# Side-chain changes in a minibinder against a histone methyltransferase SET domain

The target was the SET domain of the H3 lysine-36 specific histone-lysine N-methyltransferase from *Aspergillus fumigatus*.

Target sequence: ANVAVIKTEKKGFGLRAETDLRPHQFIFEYVGEVINEAQFRRRMRQYDEEGIKHFYFMSLSRGEFVDATKKGNLGRFCNHSCNPNCYVDKWVVGEKLRMGIFAERAIQAGEELVFNYN

Starting binder sequence: QVFFTEEFELAGNPDELLATFFSIFAKIESPKEREQVKEQAKAVMAKLFGEDAVKSVDWKEAESVRPVN

This is the structural model for those sequences.
């Protein structure tokens, strides 16, 4: 596989590149449930009440969010950064929103993968 | 004329190839170029993962891909 889940000191879990990645290369699909703002606020409260330590939300635009907390893939371990090396590209296939994570630039094996989901 | 064979060949499995296809195809408006890119994706998928992988994809649905505003 070209990515691995790692344990970080500051962010809990993260994703690491296991191979060199080319600029704009597809890395993984970000999988989760698309929800609206009301659902987002309700789920944040619910997860906190349930004692869940790691919420996996990504903000889309215009009041839409992706919740990868319970129904997601390894993509949920990719951390947010304001200085990212990856970007999100979004599209609709049929009636479903799909999201891909792509390399912003060349990334060497061993680098942590991060993107700005805002 | 457009050629994205090298990009498709980076895929490690059919799902990765399809995601690369979506990212490229959603941005192409010309019907001729869209057909070229779809045929390139199919050819690489067959080469790397076999004809059964190609047949498992609903290409009519896949070509409906649109960018998000």
């Amino acid at each position: 596989a070209n990515v691995a889940v790692i344990k970080t000191e500051k962010k809990g879990f993260g994703l690491r590149a296991e191979t060199d990645l080319r600029p704009h290369q597809f890395i993984f699909e970000y999988v989760g449930e698309v929800i609206n703002e009301a659902q987002f606020r309700r789920r944040m409260r619910q997860y906190d009440e349930e004692g869940i330590k790691h919420f996996y939300f990504m903000s889309l635009s215009r009041g839409e969010f992706v919740d990868a907390t319970k129904k997601g893939n390894l993509g949920r371990f990719c951390n947010h950064s304001c200085n990212p090396n990856c970007y999100v590209d979004k599209w609709v296939v049929g009636e479903k929103l799909r999201m891909g994570i792509f390399a912003e630039r060349a990334i060497q094996a061993g680098e942590e993968l991060v993107f700005n989901y805002n | 004329q457009v050629f994205f064979t090298e990009e498709f060949e980076l895929a490690g499995n059919p799902d990765e190839l399809l995601a690369t296809f979506f990212s490229i195809f959603a941005k192409i408006e010309s019907p001729k170029e869209r057909e070229q890119v779809k045929e390139q994706a199919k050819a690489v998928m067959a080469k790397l993962f076999g004809e059964d992988a190609v047949k498992s994809v609903d290409w009519k649905e896949a070509e409906s891909v649109r960018p998000v505003n």

All structures were computed models of binder and target, and all binding outcomes were predicted from them rather than measured.

## Arginine 66 to glutamate and proline 67 to lysine

Changing arginine 66 to glutamate and proline 67 to lysine greatly reduced predicted binding relative to the starting design, the first baseline. In the binder's C-terminal loop, Arg66 had shared a backbone hydrogen bond with target Val92, while Pro67 only grazed target Lys90 and Trp91. The mutant could not be placed reliably, and the pair alone did not reveal which change mattered.

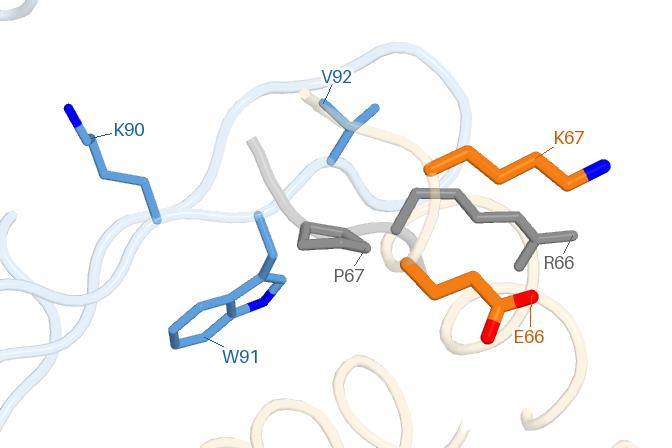
Arginine 66 to glutamate and proline 67 to lysine, overlaid on the earlier pose, with old side chains gray, new ones orange, and target Lys90, Trp91 and Val92 blue. Only one of the repeated predictions is pictured each time, with dashes for its possible hydrogen bonds; some don't hold up in repeat predictions, and the text doesn't count them.

## Arginine 66 to lysine

Arginine 66 to lysine was predicted to weaken binding sharply. Lysine preserved the positive charge and could in principle make the same backbone bond to target Val92, yet no dependable pose emerged. Charge alone therefore seemed insufficient, although the contacts did not explain the preference for arginine.

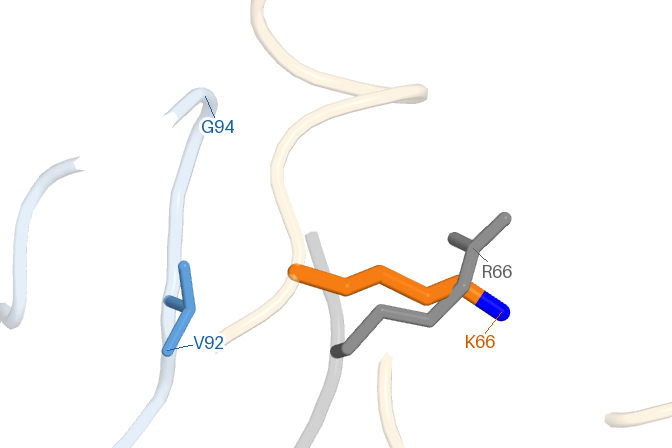
Arginine 66 to lysine, overlaid on the earlier pose, beside target Val92 and Gly94.

## Lysine 27 to glycine

Predicted binding fell steeply on changing lysine 27 to glycine. Lys27, in the binder's second helix, had formed a salt bridge with target Asp89, and the mutant's placement was uncertain. Glycine removed that charge pairing and may also have destabilized the helix.

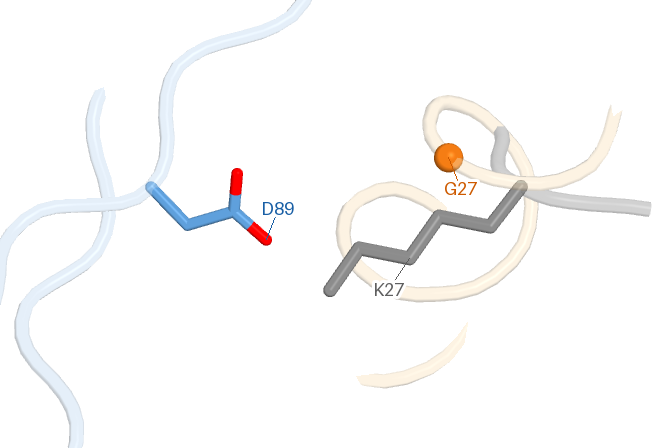
Lysine 27 to glycine, with target Asp89.

## Serine 23 to tyrosine

Serine 23 to tyrosine reduced predicted binding. Ser23, one helical turn from Lys27, had rested against target Phe102. The mutant lacked a well-defined pose, possibly because an aromatic ring needed more room than this site offered.

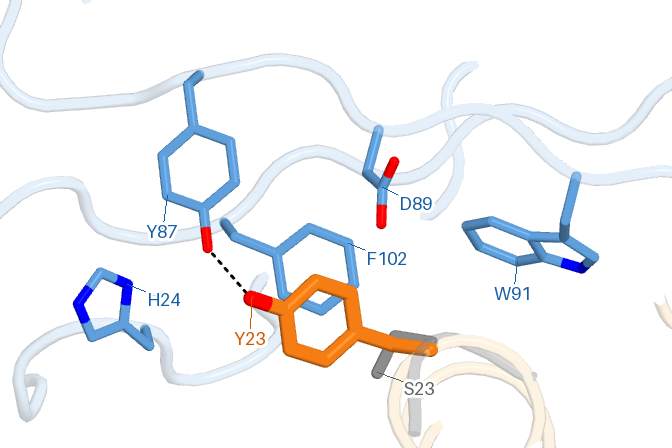
Serine 23 to tyrosine, among target His24, Tyr87, Asp89, Trp91 and Phe102.

## Valine 65 to tryptophan

Changing valine 65 to tryptophan was predicted to weaken binding greatly. From the binder's loop, Val65 had made hydrophobic contact with target Trp91 and Val93. The mutant had no convincing position on the target, suggesting that the bulky indole could not fit where valine had.

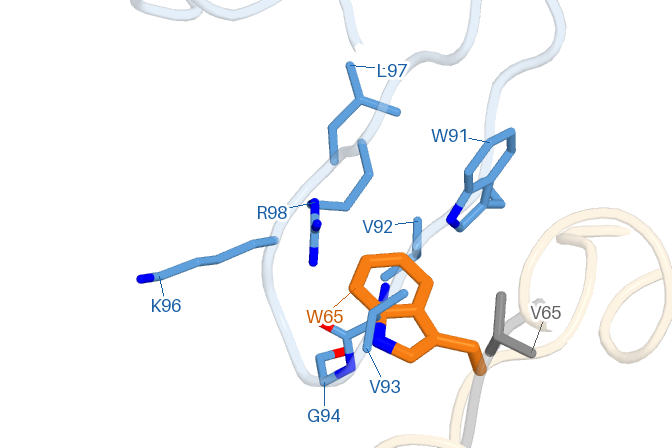
Valine 65 to tryptophan, overlaid on the earlier pose, near target Trp91, Val93 and Arg98.

## Serine 64 to tryptophan and valine 65 to tryptophan

Together, serine 64 to tryptophan and valine 65 to tryptophan left predicted binding far below the baseline. Ser64, in the fifth helix, had hydrogen-bonded to the backbone of target Gly94. The complex was again poorly defined. Since Trp65 alone had caused a large drop, any added cost of Trp64 could not be judged.

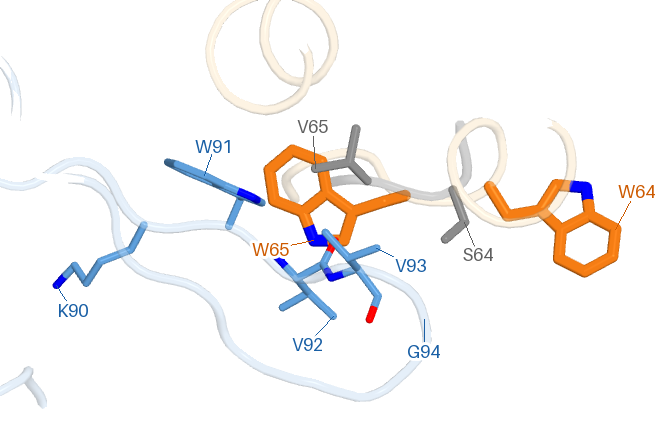
Serine 64 and valine 65 to tryptophan, overlaid on the earlier pose, along target Lys90 to Gly94.

## Alanine 19 to valine

Alanine 19 to valine improved predicted binding, and this mutant became the baseline. Ala19, in the second helix, had touched target Phe26, whereas valine reached both Phe26 and Trp91. Binder Ser23 also gained contact with Trp91. In this background, the extra methyl groups probably filled space beside the aromatic rings.

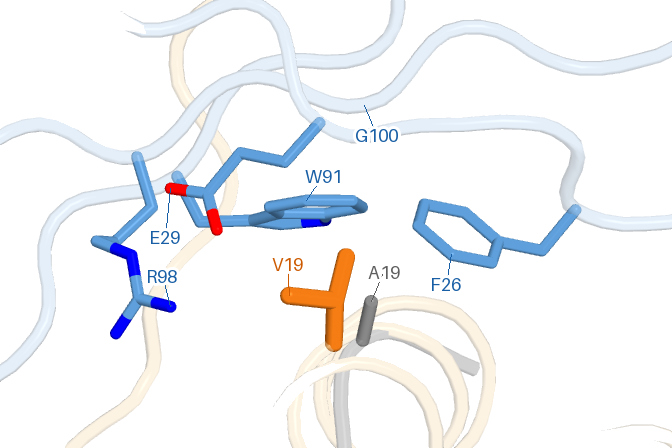
Alanine 19 to valine, near target Phe26, Trp91 and Arg98.

## Glutamate 7 to arginine

Glutamate 7 to arginine was predicted to strengthen binding greatly and was carried forward. Glu7, in the first helix, had made no consistent target contact, but arginine lay against target His24. Its long chain and flat guanidinium group plausibly suited the histidine ring. The gain came despite loss of the hydrogen bond from binder Ser64 to target Gly94.

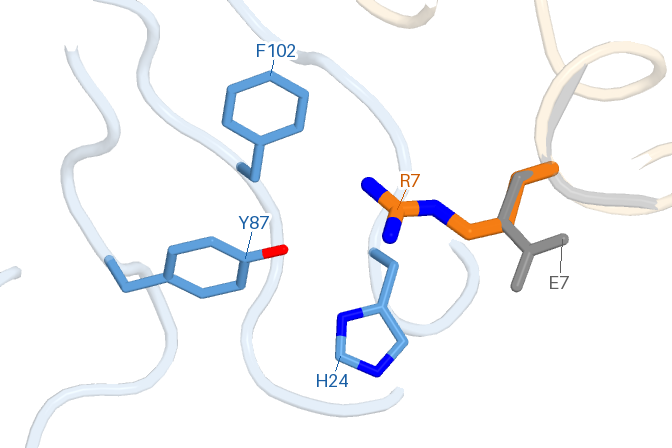
Glutamate 7 to arginine, with the old binder overlaid on the new pose, near target His24, Tyr87 and Phe102.

## Proline 67 to lysine

Predicted binding was essentially unchanged by proline 67 to lysine, which was not retained. Proline had no persistent contact in this baseline, and lysine merely brushed target Lys90, although binder Val68 gained a backbone hydrogen bond to that residue. This tolerance suggested that losing Arg66 had been the main problem in the first mutant.

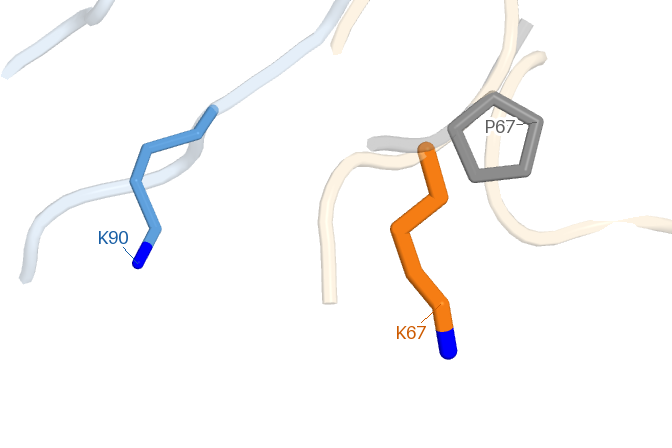
Proline 67 to lysine, with target Lys90.

## Leucine 10 to methionine and valine 19 to alanine

Combining leucine 10 to methionine with valine 19 to alanine improved predicted binding, and both changes entered the baseline. Met10, in the first helix, met target Arg22 and Gln25 as leucine had. The restored Ala19 kept contact with both target Phe26 and Trp91, so valine was not needed to reach Trp91 here. Flexible methionine may have fitted the target loop better, but the contacts gave no clear explanation, and neither change was tested alone in this background.

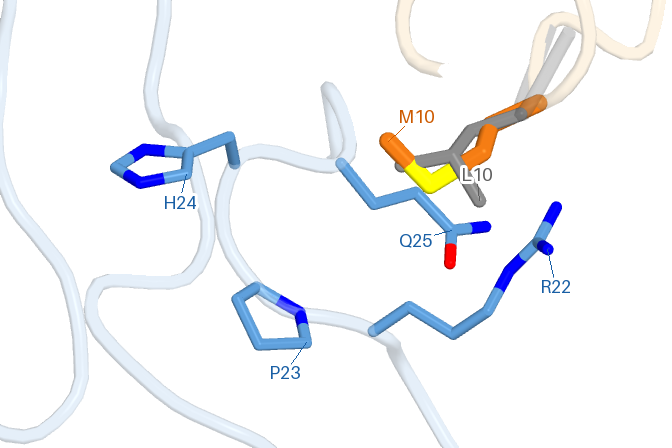
Leucine 10 to methionine, beside target Arg22, Pro23, His24 and Gln25.

## Methionine 10 to alanine and valine 65 to alanine

The mutant carrying methionine 10 to alanine and valine 65 to alanine had reduced predicted binding. Ala10 still touched target Arg22 and Gln25, and its backbone gained a hydrogen bond to Gln25. Ala65, however, lost target Trp91 and only skimmed Val92 and Val93. New hydrogen bonds from binder Glu16 and Ser64 to the target backbone at Ala1 and Gly94 did not compensate. Lost packing at position 65 was a plausible cause, though it was not isolated.

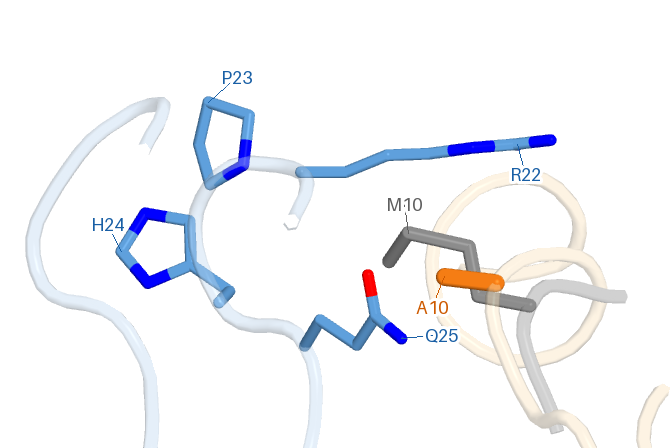
Methionine 10 to alanine, beside target Arg22 to Gln25.

## Valine 65 to leucine

A large reduction in predicted binding followed the change of valine 65 to leucine. Both side chains contacted target Trp91 and Val93, so the contact partners did not account for the difference. Together with the tryptophan mutant, this suggested a need for valine's compact, beta-branched shape as well as its hydrophobicity.

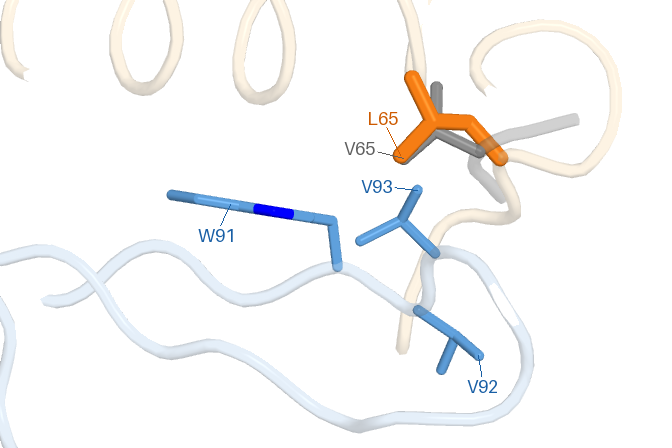
Valine 65 to leucine, with target Trp91, Val92 and Val93.

## Arginine 7 to glutamate

Returning arginine 7 to glutamate was predicted to weaken binding severely. Contact with target His24 disappeared, binder Ala19 lost target Trp91, and binder Ser23 lost the hydrogen bond it had made to target Asp89 in the baseline. The bond from binder Ser64 to target Gly94 reappeared without offsetting these losses. Arg7 thus seemed to help seat the second helix as well as making its own contact.

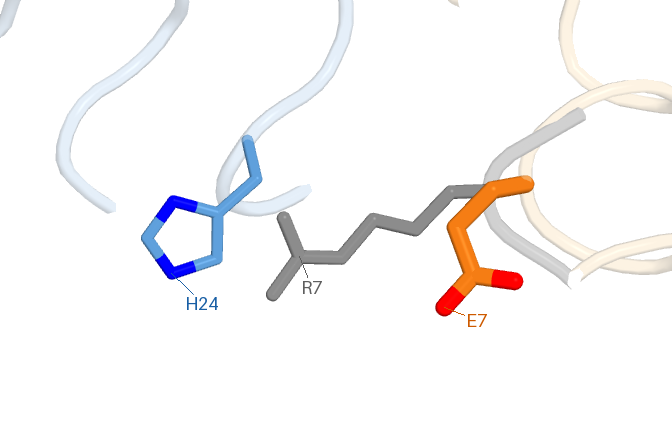
Arginine 7 to glutamate, with target His24.

## Methionine 10 to tryptophan and phenylalanine 22 to leucine

Predicted binding was reduced when methionine 10 to tryptophan accompanied phenylalanine 22 to leucine. Trp10 remained against target Arg22 and Gln25, and Leu22, in the second helix, kept phenylalanine's contacts with target Trp91 and Val93. The hydrogen bond from binder Ser23 to target Asp89 was lost, perhaps through a small shift of the helix. This mutant alone could not assign the effect to either change.

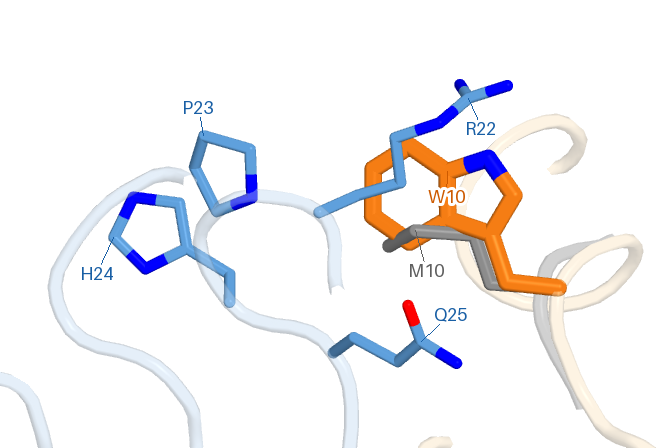
Methionine 10 to tryptophan, beside target Arg22 to Gln25.

## Methionine 10 to asparagine

Methionine 10 to asparagine left predicted binding about the same, and the baseline kept methionine. Asn10 preserved contact with target Arg22 and Gln25 and added a hydrogen bond from its backbone to Gln25, while binder Glu16 bonded to the backbone of target Ala1. This polar target loop apparently did not require a hydrophobic partner.

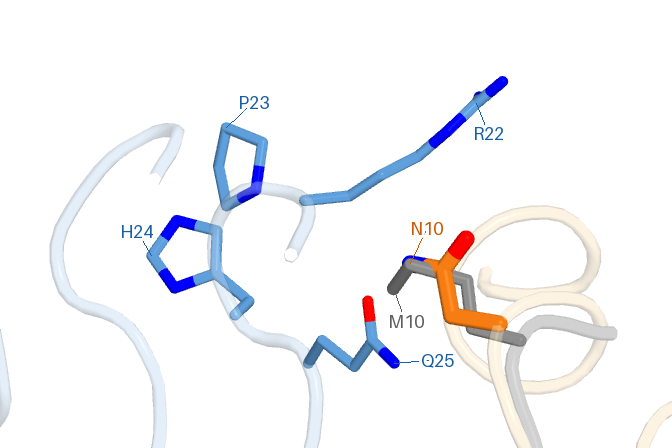
Methionine 10 to asparagine, beside target Arg22 to Gln25.

## Phenylalanine 22 to leucine and proline 67 to lysine

With phenylalanine 22 to leucine and proline 67 to lysine, predicted binding was comparable to the baseline, and neither change was kept. Leu22 still lay against target Trp91 and Val93, and Lys67, like proline, made only glancing contact with target Lys90. Because Lys67 alone had been neutral, leucine also appeared tolerated, pointing to Trp10 as the likelier liability in the earlier pair.

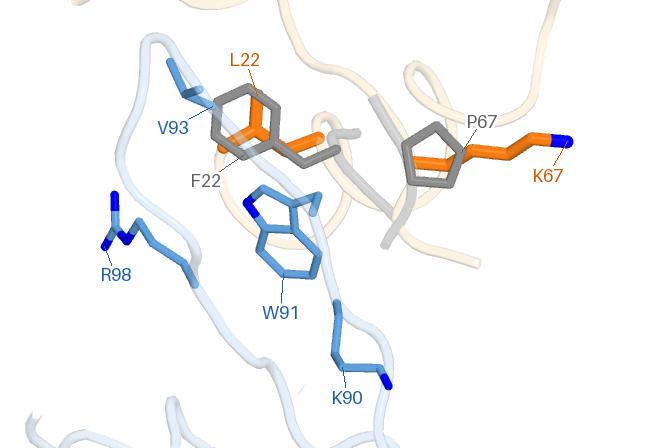
Phenylalanine 22 to leucine and proline 67 to lysine, with target Lys90, Trp91, Val93 and Arg98.

## The design with glutamate 7 to arginine and leucine 10 to methionine

The best design overall differed from the start by glutamate 7 to arginine and leucine 10 to methionine. Its predicted binding was greatly improved, and its interface was modeled with confidence.

Final binder sequence: QVFFTERFEMAGNPDELLATFFSIFAKIESPKEREQVKEQAKAVMAKLFGEDAVKSVDWKEAESVRPVN

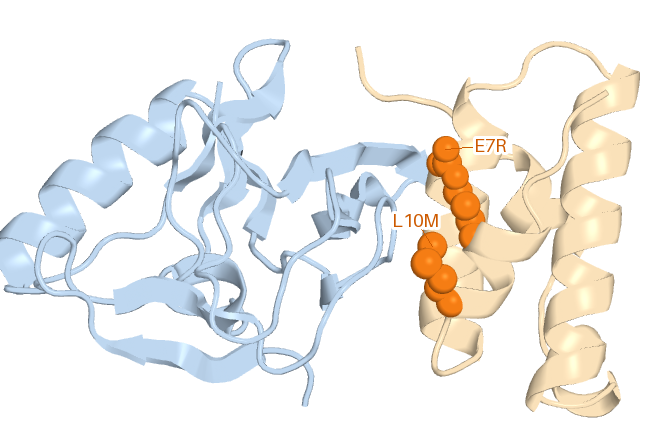
The whole final complex, with the target pale blue, the binder pale orange, and the changed side chains Arg7 and Met10 as orange spheres.

In the binder's first helix, the predictions strongly favored arginine over glutamate at position 7, against target His24. Position 10 accepted methionine or asparagine beside target Arg22 and Gln25. In the second helix, they favored a small nonpolar residue at 19 against target Phe26 and Trp91, phenylalanine or leucine at 22 against target Trp91 and Val93, and a small polar Ser23 and positive Lys27 facing target Asp89. In the C-terminal loop, they favored compact Val65 and Arg66 along the target strand from Trp91 to Val93, while position 67 tolerated proline or lysine. Binder Glu16, Glu61 and Val68 also made contact but were never varied.

The predictions disfavored tyrosine at 23, glycine at 27, leucine or tryptophan at 65 and even lysine at 66. Paired changes also cast doubt on tryptophan at 10, alanine at 65 and glutamate at 66. Side-chain fit appeared to matter more than extra peripheral hydrogen bonds, which repeatedly formed without improving predicted binding.